The target is an Immunity protein 63 domain-containing protein from bacteria, possibly a single domain of it.

Target sequence: MIFNYNDIQEMIFSYASKIGLHNSEVFLNTSASDYGYPYIEIKNNFYHLVVSERGKEVYRYTTKNIDELLYEFFSMKISTMSIKYELEHRVENQDSRRIIFSRRIYLMSAMNPEWGEKMKREVSYILSKNPYNDIS

Starting nanobody binder, numbered sequentially along the chain: QVQLQESGGGLVQPGGSLRLSCAASGSTFIFLSMGWYRQTPGNQRELVATILSPDYTHYADSLKGRFTISRENAENTVYLQMNSLKPEDTAIYYCKYLHMSKGRKIALYWGQGTQVTVSS

Structure prediction before any mutation:
């Protein structure tokens, strides 16, 4: 079963409201733009999340699972939010990823508890390879 | 692996200007943020400016209006234009790069640093 663009947009609005995003901040892009914003493509019964910059595709995530698509979409959306949050709440003498990762997990959990747990596992894996370094 | 190369540092008189650049090379997927930090002897690195994707800039309050961060289109290069330089701006300036790679891995990289000296 493949949801249409309108269904996906409504799901995005529903999740986005749980983290305080207005509908205008999460309108679904369905084709490449000059600004390189991610867009969603439904093609051959797959969902695709695509990033193109100046006519060149630099990222494509493909899945048949709507939950995986939405997780990927929001993983990108909350990255900017989390970096802004860290800049506004900086703690000197620590790795900025401490606040960024904590905020990403918080936002994911607020939208979906299972997404929160998934993000925790992803963060744990990242840190196993690149531990925090509190040089700032 | 991403490598960062700063350039543009040097010796300048008070009131002068310098433009620092930081070029990121290596396999990168999504630019999240790139920024400048500075460090004086005996102190920790302090934020100077950050630019995010999409275009969002952030400056340390004390430096607003004198320093401008920008990104060159089509390149993973960020610039810091420093105007009206004062002796207290003397420091090593480090580039910091935060990016998201395949598999939603967020990685942080630091450059080697470039010396800026403002002498009276």
């Amino acid at each position: 079963m493949i949801f249409n663009y309108n269904d996906i947009q409504e799901m995005i609005f529903s999740y986005a409201s749980k983290i305080g995003l207005h509908n205008s901040e999460v309108f679904l892009n369905t084709s490449a733009s000059d600004y390189g914003y991610p867009y969603i493509e439904i093609k051959n019964n797959f969902y695709h999340l695509v990033v193109s910059e100046r006519g060149k595709e630099v990222y494509r995530y493909t899945t048949k699972n709507i939950d995986e698509l939405l997780y990927e979409f929001f993983s990108m959306k909350i990255s900017t939010m989390s970096i802004k949050y860290e800049l506004e709440h900086r703690v000197e003498n620590q790795d900025s990823r401490r606040i960024i990762f904590s905020r990403r997990i918080y936002l994911m959990s607020a939208m979906n508890p299972e997404w929160g747990e998934k993000m925790k596992r992803e963060v744990s894996y990242i840190l196993s390879k690149n531990p925090y370094n509190d040089i700032s | 692996q991403v490598q960062l190369q700063e350039s543009g540092g040097g010796l300048v008189q008070p009131g002068g200007s310098l433009r620092l650049s930081c070029a990121a090379s290596g396999s990168t997927f999504i630019f999240l943020s790139m920024g400048w930090y500075r460090q004086t002897p005996g102190n920790q690195r302090e934020l100077v400016a950050t630019i995010l994707s999409p275009d969002y800039t952030h400056y340390a309050d004390s430096l607003k209006g004198r320093f401008t961060i920008s990104r060159e289109n089509a390149e993973n290069t960020v610039y810091l234009q420093m105007n009206s330089l004062k002796p207290e701006d003397t420091a090593i300036y480090y580039c910091k790069y935060l990016h998201m790679s395949k598999g939603r891995k967020i990685a942080l990289y630091w450059g080697q640093g470039t010396q800026v000296t403002v002498s009276s």

All structures and outcomes here are computed predictions, not measurements.

How does L52Q, in the binder's CDR2, compare with the template, the best design so far?

Prediction: The mutant ranks far lower. Leu52 rests against target Ile83 and Lys84, whereas with Gln52 no reliable binding arrangement emerges. A polar amide probably suits the hydrocarbon of these helix side chains poorly. The starting design remains the template.

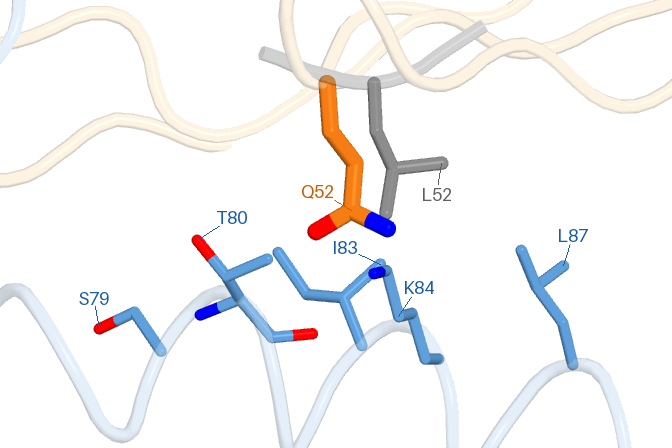
L52Q near target Ile83, Lys84 and Leu87, with the old side chain gray, the new one orange and target residues blue. Each close-up shows one of several predicted models, with close polar atoms joined by dashes; the text goes by what most predictions agree on, which may be fewer bonds.

What does H58A, also in CDR2, do?

Prediction: The rank hardly moves, and the template stays. His58 lies against target Leu87, while the short Ala58 makes no lasting contact, and binder Phe29 loses target Tyr59. The histidine's contact seems to contribute little.

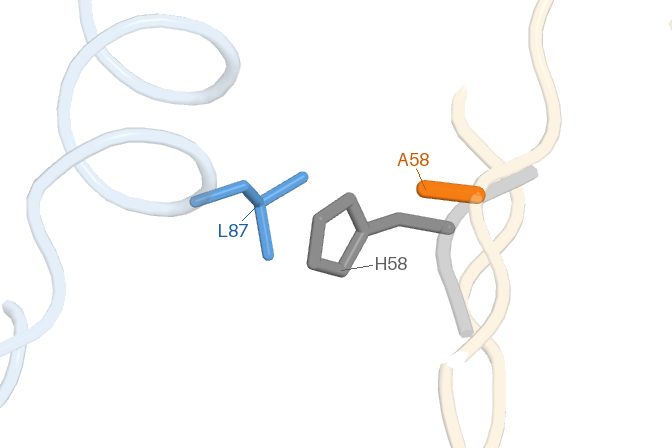
H58A beside target Leu87.

How does I106L in CDR3 fare?

Prediction: It ranks higher and becomes the template. Ile106 meets target Phe101 and Arg104; Leu106 keeps Phe101 and trades the arginine for Arg97. Elsewhere, binder Thr28, Ile30 and Leu52 gain target Val58, Tyr59 and Leu87, respectively, while binder Phe29 loses Tyr59. Both side chains are hydrophobic, so the benefit may come from a small resettling of this template.

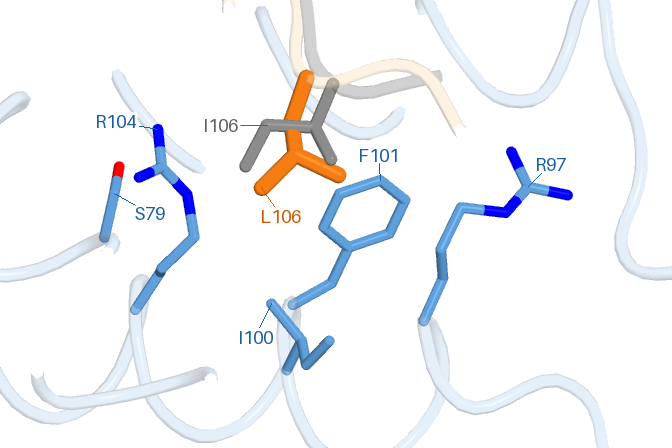
I106L among target Arg97, Phe101 and Arg104.

What follows from S53Y in CDR2?

Prediction: This mutant ranks lower and is set aside. Ser53 only grazes target Thr80, whereas Tyr53 hydrogen-bonds to the backbone of target Tyr35. However, binder Thr28 loses target Val58, and binder Ile30 loses target Tyr59 and Met76. Accommodating the large ring may cost more in CDR1 packing than the new bond returns.

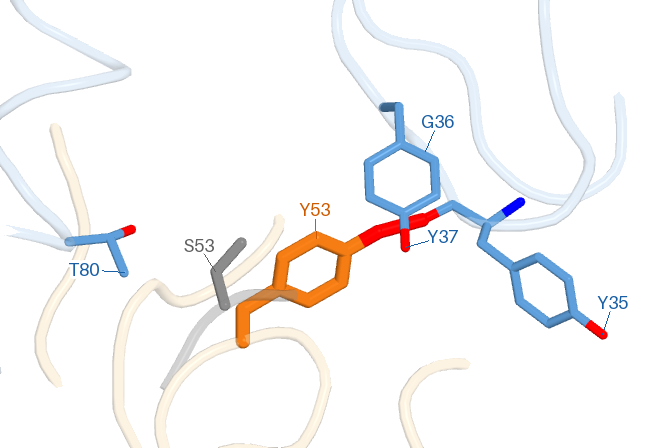
S53Y with target Tyr35, Tyr37 and Thr80.

How does L32E in CDR1 compare?

Prediction: It ranks far lower, so Leu32 stays. The leucine sits against target Ser79 and Ile83, and with Glu32 the binder has no dependable modelled position. Burying a carboxylate beside an isoleucine is likely costly, because the charge must give up its surrounding water.

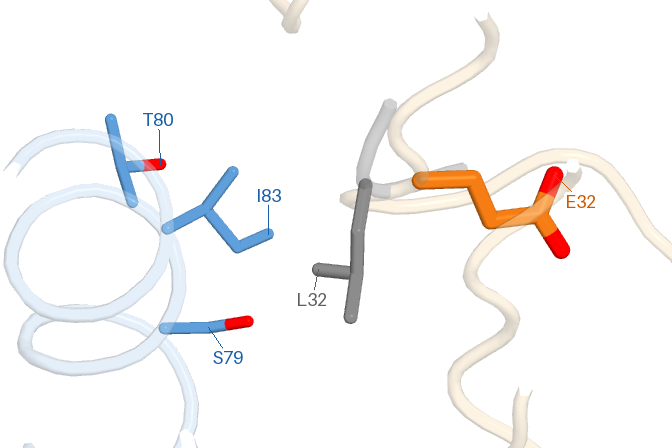
L32E near target Ser79, Thr80 and Ile83.

Where does L52K in CDR2 place?

Prediction: The mutant ranks far lower and is dropped. In this template, Leu52 touches target Ile83, Lys84 and Leu87; with Lys52, the docking is uncertain. Repulsion from Lys84 may contribute, but neutral glutamine also fares badly, which points to the loss of hydrophobic fit as the shared cause.

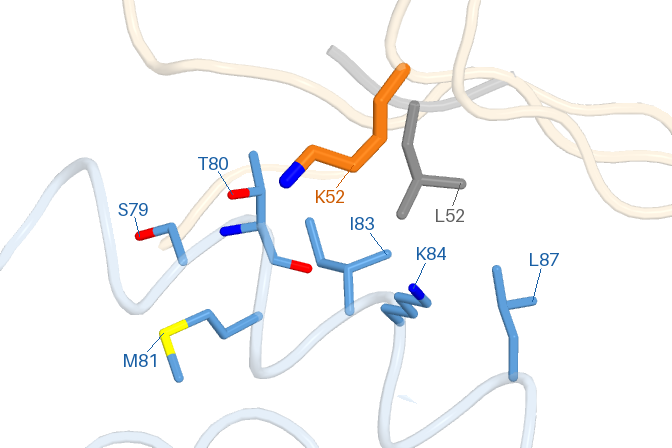
L52K overlaid on the template's pose, near target Ile83, Lys84 and Leu87.

What is the effect of T28F in CDR1?

Prediction: The design ranks lower, and Thr28 is retained. The threonine contacts target Val58, but Phe28 finds no stable partner. Binder Leu52 loses target Leu87 and binder Arg71 loses its salt bridge to target Glu53, although binder Leu106 gains target Arg104. The ring may fit this strand's surface less well than the compact threonine.

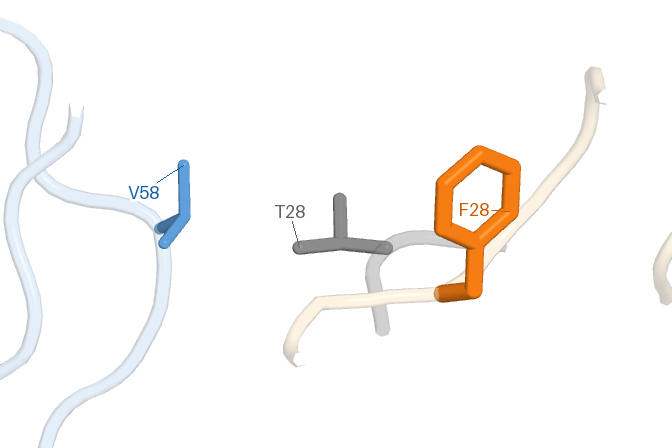
T28F beside target Val58.

What happens when P54D and H58K enter CDR2 together?

Prediction: The pair ranks far higher, and both substitutions join the template. Pro54 lies against target Tyr37, whereas Asp54 forms a salt bridge with target Lys84. Lys58 touches target Leu87, as the histidine does. Binder Gln44 gains a hydrogen bond to target Asn93, while binder Leu52 loses Leu87. The new charge pair is a plausible explanation, but neither substitution is tested alone, so the credit belongs to the combination.

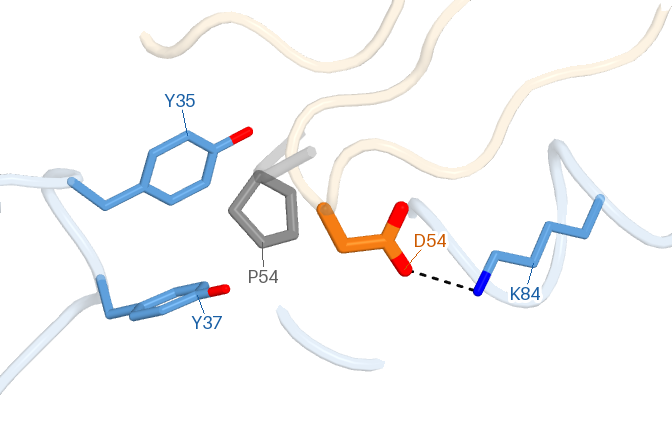
P54D with target Tyr35, Tyr37 and Lys84.

How does L32E in CDR1 fare on this template?

Prediction: It ranks far lower and is not adopted. Where Leu32 meets target Ser79 and Ile83, Glu32 keeps Ile83 and hydrogen-bonds to target Thr80. Binder Ile30 loses target Met76, binder Leu52 loses Thr80, and the bond from binder Gln44 to target Asn93 disappears. The new hydrogen bond apparently cannot pay for burying a charge.

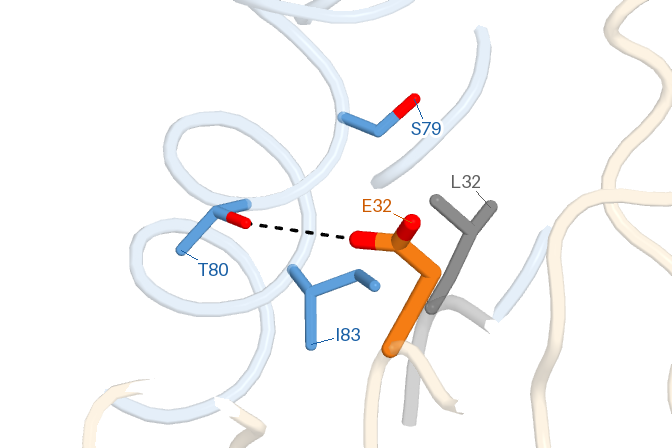
L32E beside target Ser79, Thr80 and Ile83.

What does the charge reversal K105D do in CDR3?

Prediction: The mutant ranks about level with the template, which stays. Lys105 lies along target Tyr125 and Ile126; the shorter Asp105 keeps only Ile126, while binder Leu106 gains target Arg97. Neither residue forms a salt bridge, which may explain why the sign of the charge matters little here.

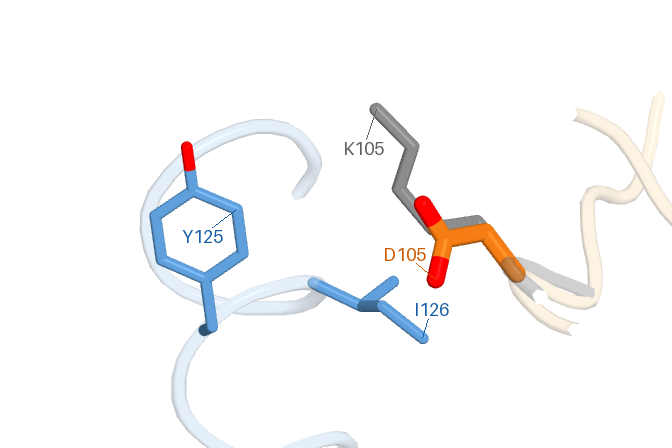
K105D near target Tyr125 and Ile126.

What comes of F29G in CDR1?

Prediction: This substitution ranks higher and is carried forward. Phe29 merely brushes target Val58, as does Gly29, and binder Lys105 loses its packing against target Tyr125 and Ile126. These contacts do not explain the gain. Glycine might let the loop relax while removing a little-used hydrophobic ring.

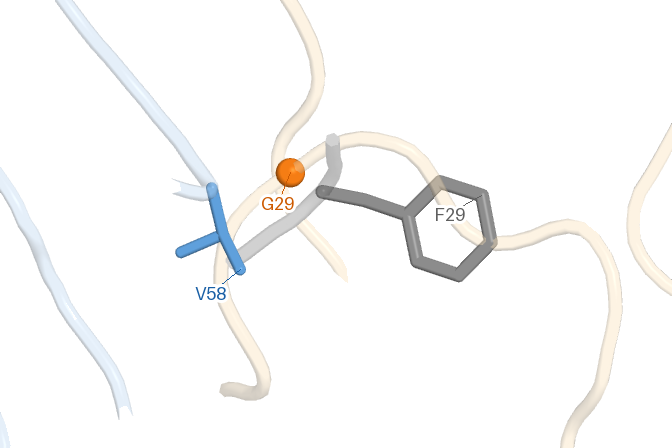
F29G beside target Val58.

How do K58Y in CDR2 and L106I in CDR3 perform together?

Prediction: There is little change in rank, and neither is kept. Tyr58 preserves the lysine's contact with target Leu87 and adds a hydrogen bond to that residue's backbone. Ile106 touches target Phe101, like the leucine, and also target Arg104. Binder framework residue Ala74 loses target Arg54. The added contacts bring no net benefit.

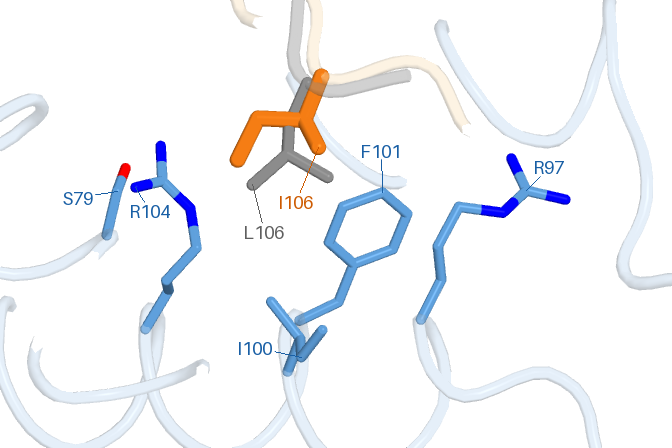
L106I with target Arg97, Phe101 and Arg104.

What about K58Y in CDR2 combined with K105D in CDR3?

Prediction: The combination ranks lower, leaving the template as it is. Tyr58 again adds a backbone hydrogen bond to the lysine's contact with target Leu87. Lys105 only skims target Tyr125 and Ile126, whereas Asp105 settles against Ile126, and binder Leu106 gains target Arg97. These contacts do not account for the drop. Both substitutions remove positive charge, but neither is tested alone on this template.

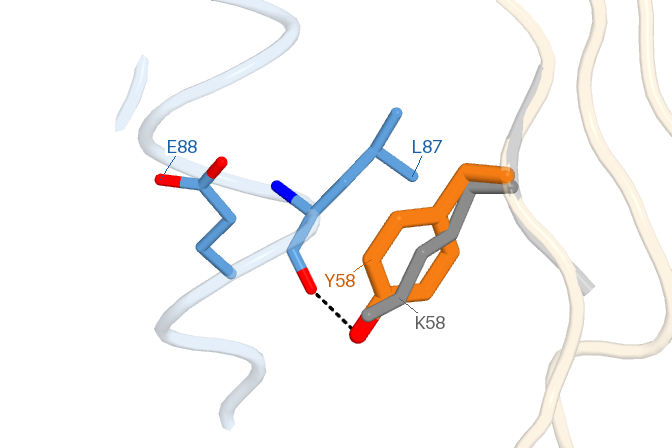
K58Y near target Leu87 and Glu88.

How does L32E compare now that CDR1 carries Gly29?

Prediction: The mutant ranks far lower and is discarded. Glu32 turns the leucine's packing against target Ser79 into a hydrogen bond and still touches target Ile83. Binder Lys105 gains target Ile126, but binder Ser33, Ala74 and Arg104 lose target Ile83, Arg54 and Ser75, respectively. A different bonding partner does not appear to make the charge acceptable.

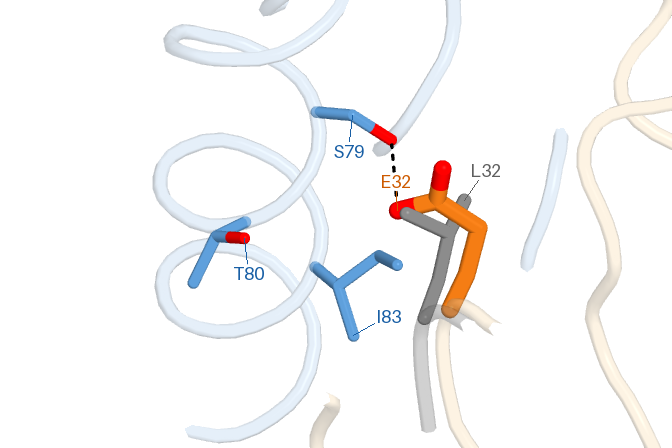
L32E with target Ser79, Thr80 and Ile83.

What does T50W in CDR2 bring?

Prediction: It ranks far lower, so Thr50 remains. Both threonine and tryptophan contact target Leu87, and binder Met100 gains target Met76. The contacts leave the large drop unexplained, though the bulky indole may crowd a space that suits a small side chain.

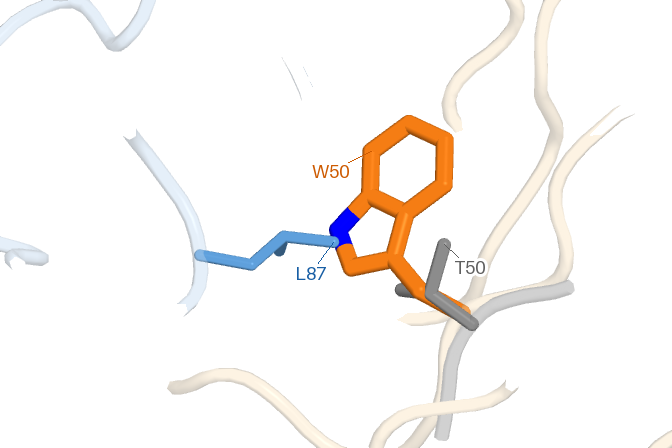
T50W beside target Leu87.

How does the pairing of S33G in CDR1 and M100L in CDR3 fare?

Prediction: The mutant ranks lower, and the template holds. Ser33 touches target Ile83, a contact Gly33 does not sustain. Met100 lightly brushes target Ser75, Ser79 and Arg104, whereas Leu100 sits against target Met76 and Ser79. Binder Leu106 gains target Ile100, while binder Leu52 and Arg104 lose target Thr80 and Ser75, respectively. The lost packing may outweigh the gains, but the substitutions' effects cannot be separated.

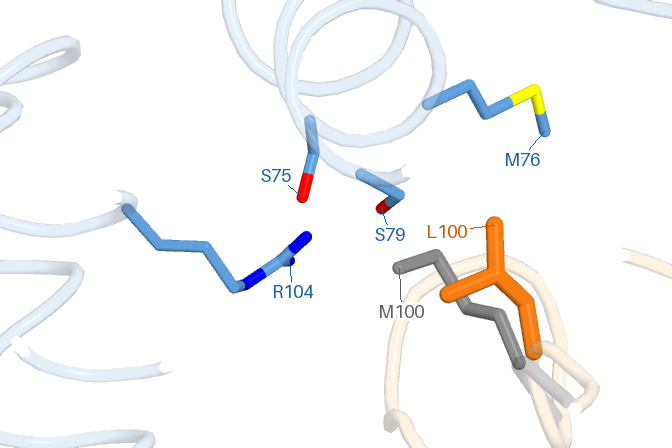
M100L among target Ser75, Met76, Ser79 and Arg104.

What results from L32E in CDR1 together with D55G in CDR2?

Prediction: This pair ranks far lower and is not kept. Glu32 again swaps the leucine's packing on target Ser79 for a hydrogen bond while retaining target Ile83, which binder Ser33 loses. Neither Asp55 nor Gly55 engages the target consistently. Binder Lys105 gains target Tyr125 and Ile126, and binder Leu106 gains target Ile100. Since L32E alone causes a large drop on this template, it is the likely cause.

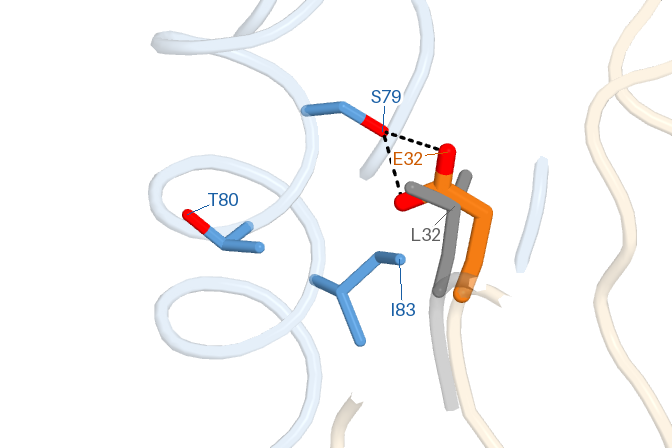
L32E next to target Ser79, Thr80 and Ile83.

Where does L106I in CDR3 place on its own?

Prediction: It ranks about the same, and Leu106 stays. Ile106 keeps the leucine's contact with target Phe101 and adds target Arg104, while binder Ala74 loses target Arg54. Leucine's earlier advantage thus seems to depend on the rest of the binder, since either side chain serves here.

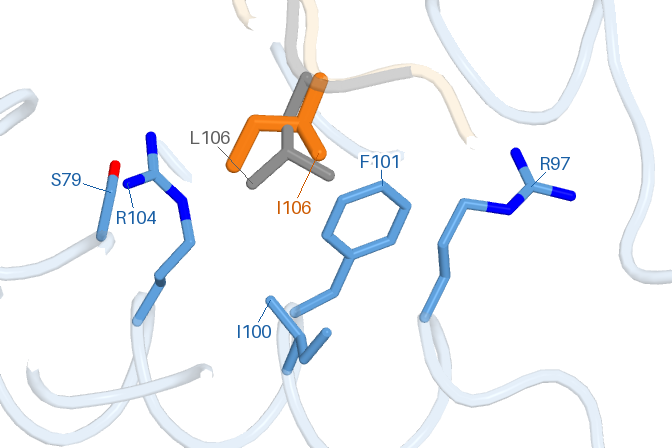
L106I near target Arg97, Phe101 and Arg104.

The best design overall carries F29G, P54D, H58K and I106L. It ranks far higher than the starting design, and its interface is predicted with confidence.

Final sequence: QVQLQESGGGLVQPGGSLRLSCAASGSTGIFLSMGWYRQTPGNQRELVATILSDDYTKYADSLKGRFTISRENAENTVYLQMNSLKPEDTAIYYCKYLHMSKGRKLALYWGQGTQVTVSS

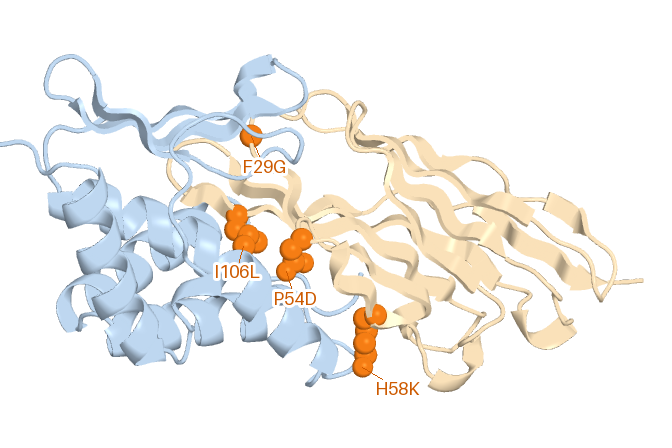
The final complex, with the target pale blue, the binder pale orange and side chains that differ from the start as orange spheres.

The predictions favor a binder that covers the target helix bearing Ser79, Thr80, Ile83, Lys84 and Leu87 with closely fitting, largely nonpolar side chains. Binder positions 32 and 52 both favor leucine over the polar replacements tried, and position 50 prefers threonine to tryptophan. Alongside this patch, Asp54 pairs with target Lys84 and is favored together with Lys58, although position 58 shows some tolerance.

Binder position 106 suits leucine or isoleucine against target Phe101, position 29 favors glycine over phenylalanine, and position 105 accepts either charge when changed alone. The modelled interface also includes binder Ile30 against target Val51, Tyr59 and Met76, binder Leu98 against target Ile83, and salt bridges from binder Arg104 to target Glu72 and Glu122, though no mutant varies these binder residues.

The predictions argue against glutamate at binder position 32, glutamine or lysine at 52, and large aromatic rings at 28, 50 or 53. They also disfavor the pairs K58Y with K105D and S33G with M100L. Above all, they favor preserving the hydrophobic packing around target Ile83 over trading it for an extra hydrogen bond.